Biochemist: How does the starting design, a 93-residue minibinder, sit on its target, a glutathione S-transferase from Yarrowia?

Target sequence: MAPLPIALNGDFRYVLAASALLPAIGFFHSINTLYWRAQSKTKFPKLFADESVKVDPKIDAAKKRFNCAQKAHLQFTENVNLTLLAGWITGVSYPKEAAGLIAVWAISRFLYVLAYSTGEPNRRMPPNIFNITSQLALIASALFTAFKAIA

Starting design: MKNFDDLSEEEIEFLADEFVDFLLDNYVDDPEDIFAVYVALELLKKLAKEKGLLSPFIDKFFDISIDQMRELAKENPEYYSEEKAEKYLKLFQ

Co-folded model of the target and the binder:
Amino acid sequence: MAPLPIALNGDFRYVLAASALLPAIGFFHSINTLYWRAQSKTKFPKLFADESVKVDPKIDAAKKRFNCAQKAHLQFTENVNLTLLAGWITGVSYPKEAAGLIAVWAISRFLYVLAYSTGEPNRRMPPNIFNITSQLALIASALFTAFKAIA
Amino acid sequence: MKNFDDLSEEEIEFLADEFVDFLLDNYVDDPEDIFAVYVALELLKKLAKEKGLLSPFIDKFFDISIDQMRELAKENPEYYSEEKAEKYLKLFQ
């Protein structure tokens, strides 16, 4: 069987490898959110805990951590398809660069959820900077790649 | 099709304004995120320059967008620091 010209016998394999980080990190977000939901005593189907209601110091602290974890989870879900799509478009012409940017996005998003889940949102700033930078770079390069393909 | 380098300064400023609105809508939940976006734009411009991708349009577009984000970030001085921004820019090296 002949390999595919862009995926199996060339540098696009690195795009696939970097992309494989995304489902693993997505699964982590799900587990992390469930853990903090349980610690905060927040029942389904509530999306966020009500931080204005005080129960006891342990549960109250967990409510903030749950809300941060849930926010990070939603942000991942809202943005992962953009990273993947832009990464694969870019990867048609620039596979190593696309793979690197996908990896930066994935790793920085993983650090982002860990930092956010501490309940101190300011800790997410360093990974957030690299996460934003990598995604904007992917979007710009995907538009550039697509424009060159049709020009 | 008309080249982006044919755009007037007013047209470039309009595009930069719309881009800043896009960034605020999509990357800013809290005031600290404004500083993160500002630094990200500085990093992205630095990357574009190192790759030889700064046309006159792209250079001007980034300058306007960065200036706007910098001024917005300064409105929250507890999160803004030129020293912090330079630290992140050096990490790219």

Structural biologist: Every structure and effect I describe is computed, not measured. The binder's third helix lies along the target's helical stretch from Asn122 to Ala137. At one end, binder Asp30, Glu32 and Asp33 form salt bridges with target Arg124. Further along, binder Val39, Ala40 and Leu44 cover a largely nonpolar surface. From the second helix, binder Leu23 and Tyr27 meet target Leu136, while binder Asp29, in a loop, pairs with target Lys71.

Biochemist: With that as the parent, what comes of mutating leucine 23 to tyrosine, tyrosine 27 to phenylalanine and leucine 43 to lysine?

Structural biologist: Computed binding drops sharply. Without its hydroxyl, residue 27 loses a hydrogen bond to target Gln135 and moves from target Ile132 and Leu136 toward Asn79 and Leu82. Binder Tyr23 takes over that bond, while Lys43 brings a charge beside target Ile129. Either the rearrangement or the charge could be costly.

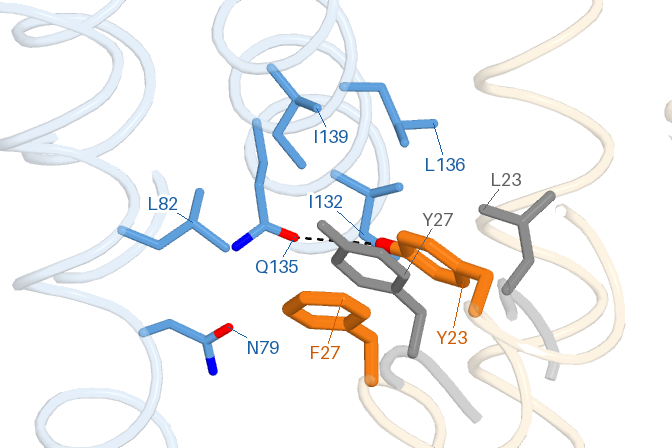
Tyrosine 27 to phenylalanine and leucine 23 to tyrosine, with old side chains gray, new ones orange, and target residues including Asn79, Gln135 and Leu136 blue. Each close-up shows one of several predicted models, with close polar atoms joined by dashes; a bond that most other predictions lack is treated as absent in the text.

Biochemist: What about tyrosine 27 to phenylalanine with glutamate 32 to leucine and leucine 41 to histidine?

Structural biologist: That is predicted to be very harmful. Binder Phe27 stays in place but cannot hydrogen-bond to target Gln135, and Leu32 touches target Arg124 without pairing with its charge. Binder His41 makes no lasting contact. The lost polar interactions are plausible causes.

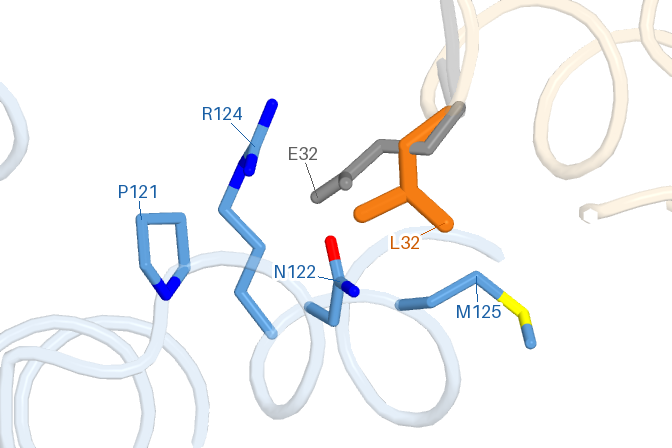
Glutamate 32 to leucine, beside target Asn122, Arg124 and Met125.

Biochemist: And aspartate 29 to glutamate with leucine 44 to glutamine?

Structural biologist: The predicted effect is strongly negative, though the contacts don't show why. Binder Glu29 keeps the links to target Lys71 and Gln75, and Gln44 adds a hydrogen bond to the backbone of target Thr133. Burying a polar amide against target Leu136 and Ala137 may cost more than that bond returns.

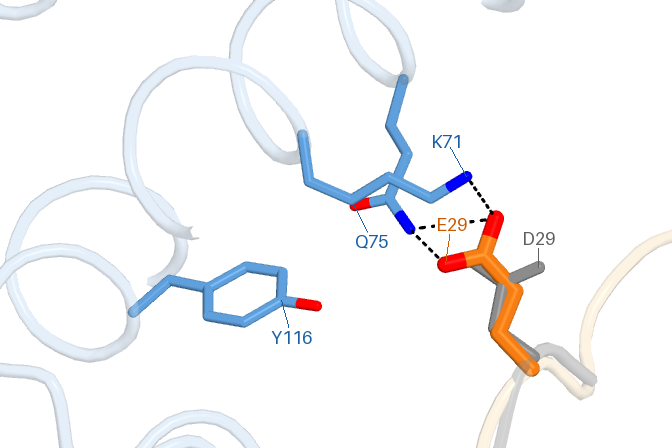
Aspartate 29 to glutamate, with target Lys71, Gln75 and Tyr116.

Biochemist: How do asparagine 26 to lysine and aspartate 30 to glutamate fare?

Structural biologist: This design is predicted to bind more tightly and becomes the parent. Binder Lys26 hydrogen-bonds to target Asn79, where the shorter asparagine had no stable partner. Binder Glu30 gives up the salt bridge to target Arg124, while Glu32 gains a bond to the backbone of target Asn122. Lysine's reach may help, but the two mutations aren't separated.

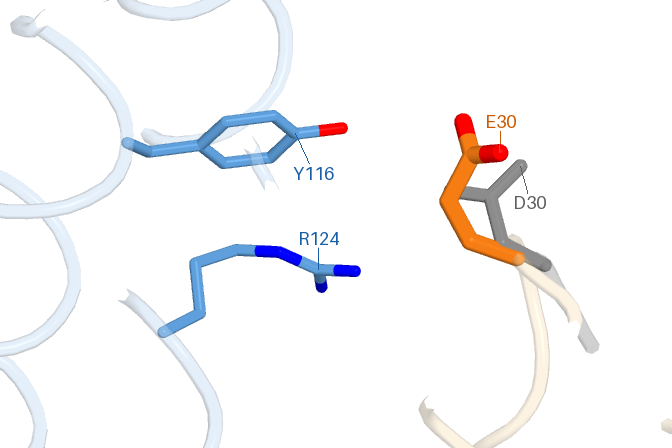
Aspartate 30 to glutamate, near target Tyr116 and Arg124.

Biochemist: On that parent, what about tyrosine 27 to aspartate, aspartate 33 to tyrosine and leucine 43 to tryptophan?

Structural biologist: Computed binding falls steeply, and the binder cannot be placed reliably. In the parent, Tyr27 covers target Ile132 and Leu136, and Asp33 engages target Arg124 and Asn128. The swaps probably put charge where a ring fits, and a ring where charge is useful.

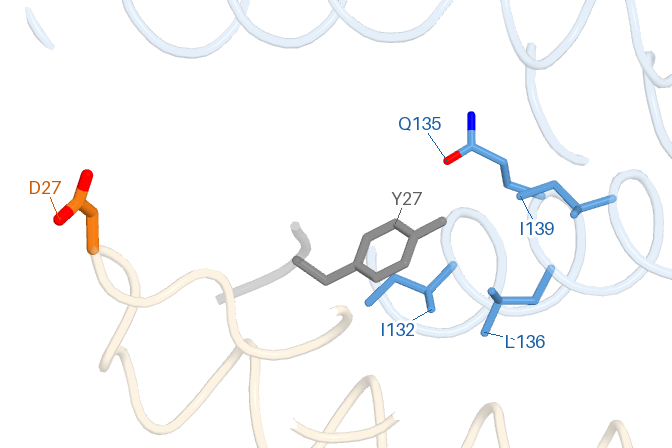
Tyrosine 27 to aspartate, laid onto the parent's pose beside target Ile132, Gln135 and Leu136.

Biochemist: Aspartate 29 to proline, phenylalanine 35 to tyrosine and alanine 40 to glutamine?

Structural biologist: Much weaker binding is predicted, with no trustworthy arrangement to inspect. Proline cannot keep the salt bridge to target Lys71, and glutamine may be too large for alanine's place against target Ile132 and Thr133.

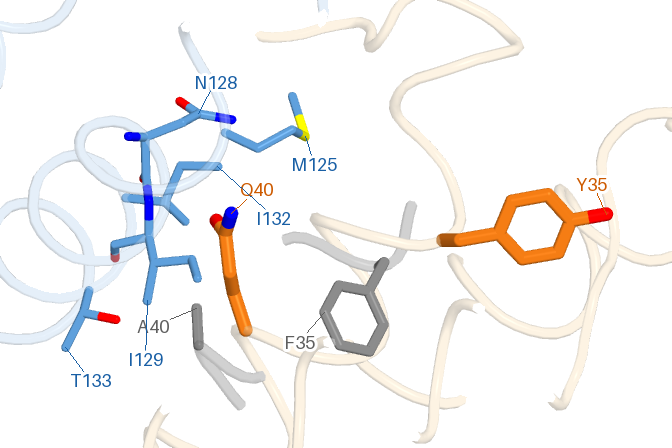
Alanine 40 to glutamine and phenylalanine 35 to tyrosine, with target Met125, Ile132 and Thr133.

Biochemist: What happens with alanine 36 to arginine, alanine 40 to isoleucine and leucine 44 to valine?

Structural biologist: Together they are predicted to be very harmful, and the binder's position is uncertain. The parent's two alanines face target Asn128, Ile132 and Thr133, so larger residues could push the helices apart. Valine may also fall short of target Leu136 and Ala137.

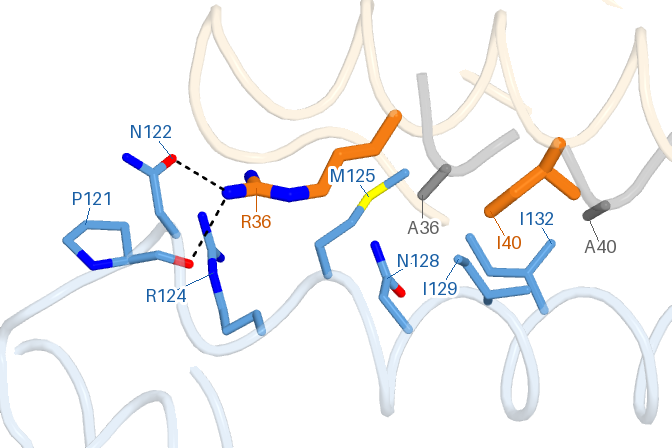
Alanine 36 to arginine and alanine 40 to isoleucine, near target Met125, Asn128 and Ile132.

Biochemist: And glutamate 13 to lysine, glutamate 32 to glutamine and alanine 40 to serine?

Structural biologist: These are predicted to be harmless, and the parent stays. Binder Gln32 loses the salt bridge to target Arg124 but hydrogen-bonds to Asn122. Binder Ser40 keeps alanine's packing and bonds to target Thr133 and the Ile129 backbone, which may pay for burying its hydroxyl. Binder residue 13 has no regular partner on the target.

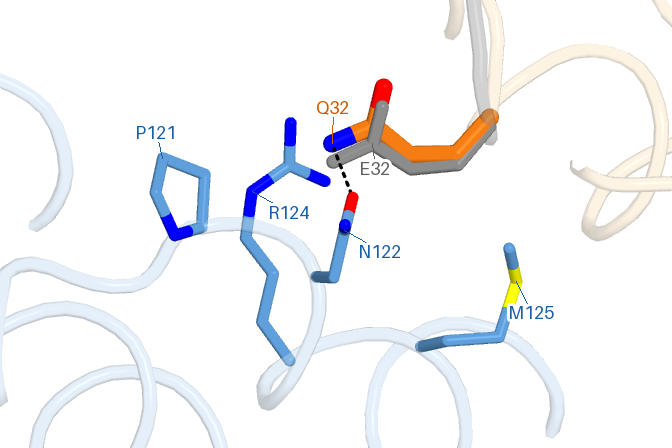
Glutamate 32 to glutamine, beside target Asn122, Arg124 and Met125.

Biochemist: What do aspartate 29 to alanine and alanine 40 to leucine do?

Structural biologist: Computed binding goes far down. Binder Ala29 loses the bonds to target Lys71 and Gln75, although binder Glu30 picks up that lysine. Binder Leu40 touches target Ile132 but not Thr133, and binder Leu23, Glu32 and Ala36 each lose packing, as if the bulkier side chain were lifting the binder.

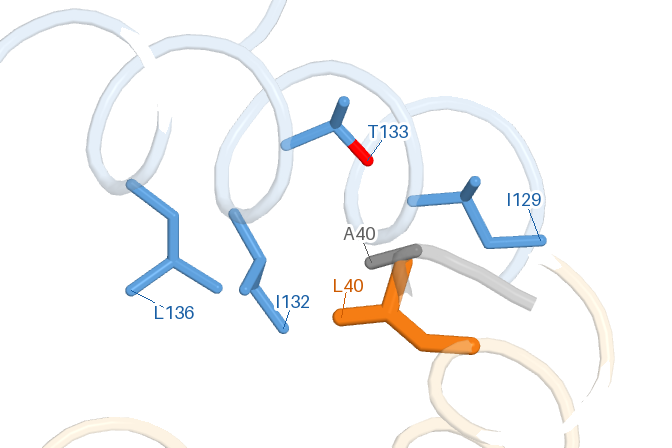
Alanine 40 to leucine, with target Ile129, Ile132 and Thr133.

Biochemist: How about glutamate 32 to glutamine, glutamate 42 to lysine and lysine 87 to glutamate?

Structural biologist: Predicted binding is about unchanged, so they aren't kept. Neither charge reversal engages the target. Binder Gln32 again contacts target Asn122 and Met125, suggesting that this position's salt bridge is dispensable.

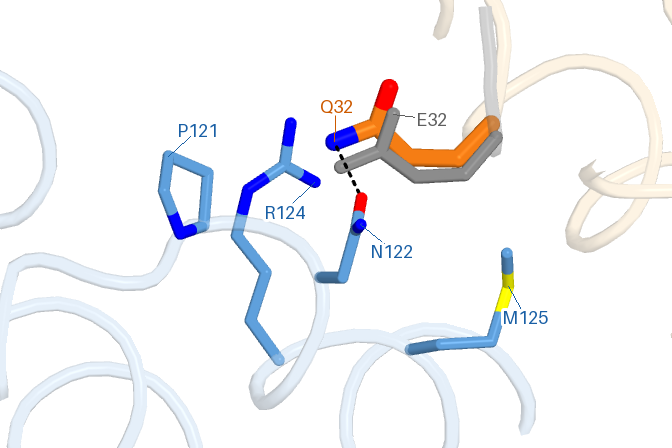
Glutamate 32 to glutamine, among target Pro121, Asn122, Arg124 and Met125.

Biochemist: Aspartate 33 to asparagine, alanine 36 to glutamate and alanine 40 to glutamine?

Structural biologist: The effect is predicted to be strongly negative, with no dependable pose. Judging from the parent, asparagine removes a charge partner of target Arg124, and both alanine sites may become crowded.

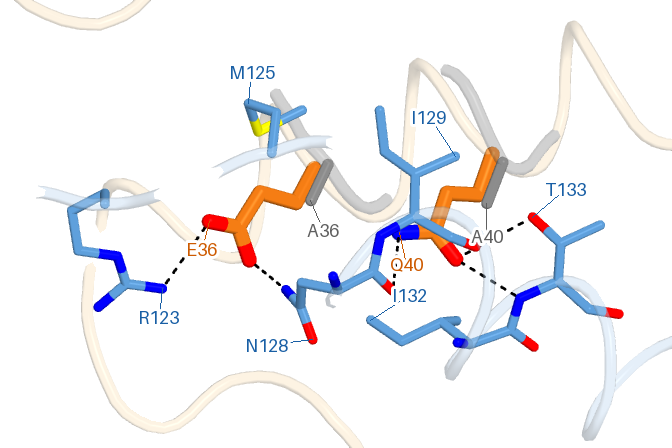
Alanine 40 to glutamine and alanine 36 to glutamate, near target Asn128, Ile132 and Thr133.

Biochemist: What if glutamate 32 to glutamine and alanine 40 to serine come with aspartate 59 to glutamate?

Structural biologist: Computed binding holds about level, leaving the parent in place. Binder Gln32 again bonds to target Asn122, and Ser40 to target Ile129 and Thr133. Binder residue 59 lies outside the interface.

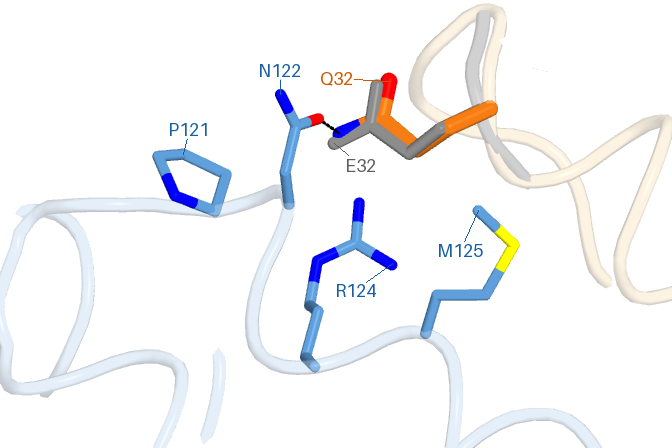
Glutamate 32 to glutamine, shown with target Asn122, Arg124 and Met125.

Biochemist: And tyrosine 27 to glycine, phenylalanine 35 to tyrosine and leucine 91 to valine?

Structural biologist: This design is predicted to bind far more weakly, and its placement is unresolved. Glycine removes the ring covering target Ile132 and Leu136 and may loosen the binder's helix. The other mutations, near target Met125 and Phe130 in the parent, could contribute.

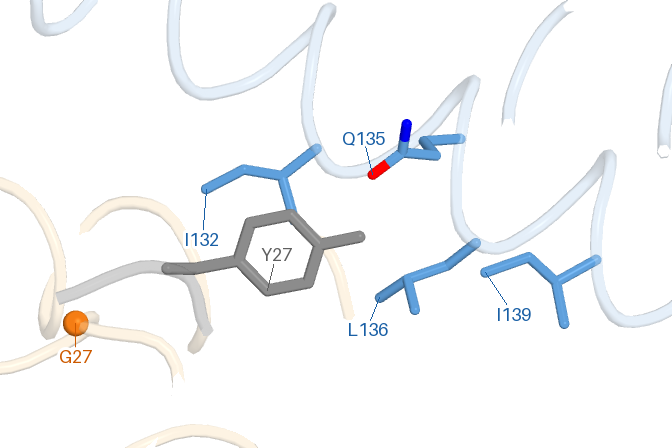
Tyrosine 27 to glycine, laid onto the parent's pose beside target Ile132, Gln135 and Leu136.

Biochemist: What about glutamate 30 to aspartate, phenylalanine 35 to lysine and tyrosine 88 to threonine?

Structural biologist: Computed binding goes down. Binder Asp30 regains its salt bridge to target Arg124, but Lys35 leaves target Met125. Binder Thr88 only grazes target Ile129, where tyrosine covered Pro126, Ile129 and Phe130. Hydrogen bonds to target Asn122 and Asn128 also vanish. The lost aromatic packing may well outweigh the restored charge pair.

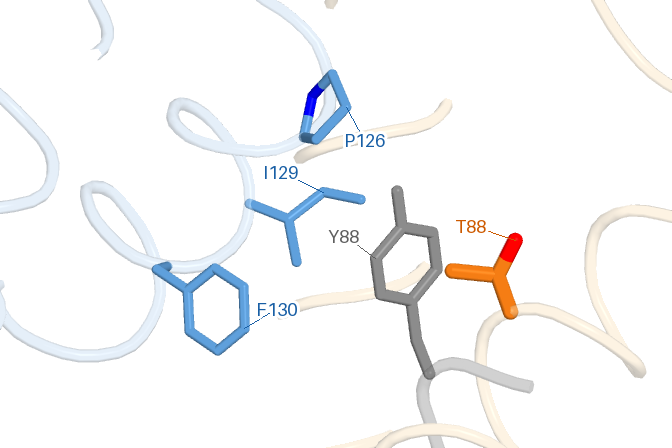
Tyrosine 88 to threonine, with target Pro126, Ile129 and Phe130.

Biochemist: Glutamate 32 to glutamine, alanine 36 to serine and leucine 43 to arginine?

Structural biologist: The predicted effect is neutral, so the parent remains. Binder Ser36 fits against target Asn128 and Ile129, and Arg43 rests on target Phe130, perhaps through its nonpolar stem. These gains may offset losses such as binder Asp33's bond to target Asn128.

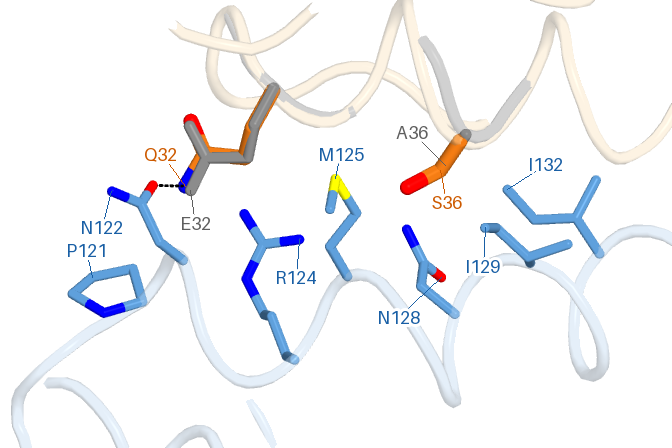
Glutamate 32 to glutamine and alanine 36 to serine, near target Asn122, Asn128 and Ile129.

Biochemist: How do lysine 26 to histidine, alanine 40 to arginine and leucine 91 to phenylalanine fare?

Structural biologist: They are predicted to be very harmful, leaving no reliable picture of the complex. Arginine probably cannot fit alanine's space against target Ile132 and Thr133, and histidine may not reach target Asn79.

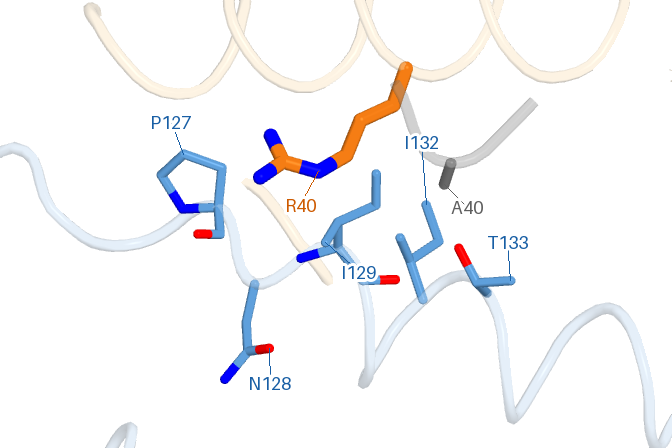
Alanine 40 to arginine, beside target Ile129, Ile132 and Thr133.

Biochemist: And valine 39 to isoleucine with alanine 40 to glycine?

Structural biologist: Weaker binding is predicted. Binder Ile39 meets target Ile129 as valine does, but Gly40 loses target Ile132 and scarcely reaches Thr133. Binder Leu44 and Tyr88 also lose some packing. Alanine's methyl group may both fill space and steady the helix.

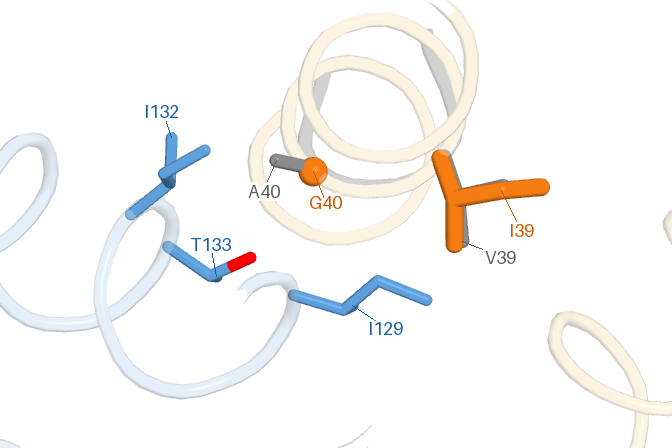
Alanine 40 to glycine and valine 39 to isoleucine, with target Ile129, Ile132 and Thr133.

Biochemist: What about aspartate 29 to threonine, leucine 43 to methionine and aspartate 59 to glutamate?

Structural biologist: The combination is predicted to be helpful and is kept. Binder Thr29 trades the salt bridge with target Lys71 for packing and retains the bond to Gln75. Flexible Met43 settles against target Ile129, Phe130 and Thr133, a surface leucine only skims. Binder Glu30 and Phe92 gain contact with target Pro121 and Thr133, respectively, though binder Tyr88 leaves target Phe130. Fuller nonpolar coverage is a plausible reason, but no single mutation can take the credit.

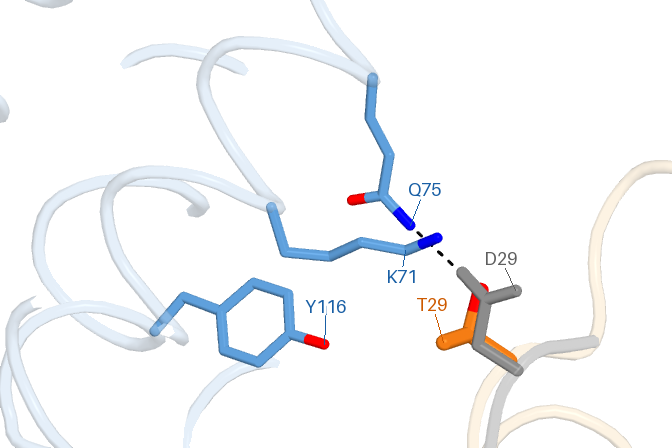
Aspartate 29 to threonine, near target Lys71, Gln75 and Tyr116.

Biochemist: Which design is best overall?

Structural biologist: That one, which has a confidently modelled interface and is predicted to bind more tightly than the start. It carries asparagine 26 to lysine, aspartate 29 to threonine, aspartate 30 to glutamate, leucine 43 to methionine and aspartate 59 to glutamate.

Final design: MKNFDDLSEEEIEFLADEFVDFLLDKYVTEPEDIFAVYVALEMLKKLAKEKGLLSPFIEKFFDISIDQMRELAKENPEYYSEEKAEKYLKLFQ

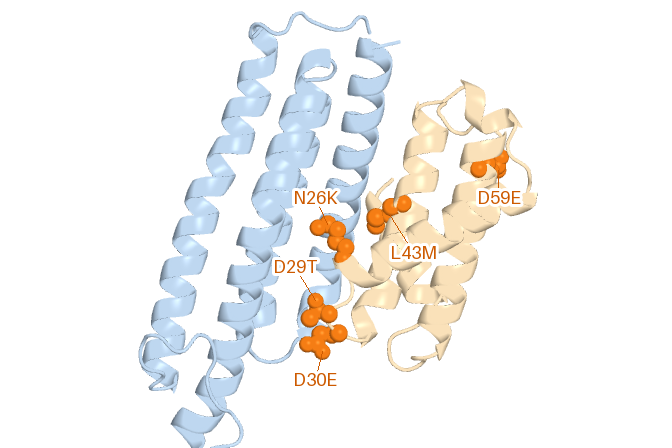
The whole final complex, with the target pale blue, the binder pale orange and side chains that differ from the start as orange spheres.

Biochemist: So what does this target want from a binder?

Structural biologist: The mutations come in groups, so each preference is an inference. The predictions favor a helix lying close against target Asn128 to Thr133, with alanine or serine at binder positions 36 and 40. Around those, they favor hydrophobic cover from binder Phe35, Val39, Met43, Leu44 and Tyr88. Binder Tyr27 offers both a ring for target Ile132 and Leu136 and a hydroxyl for Gln135.

At the polar edge, they favor binder Lys26 reaching target Asn79, Thr29 or Asp29 bonding to target Gln75, Glu32 or Gln32 bonding to target Asn122, and Asp33 pairing with target Arg124. They argue against bulk at binder positions 36 and 40, glycine at 40, replacing Tyr27 or Leu44, and stripping away the aromatic rings at 35 and 88.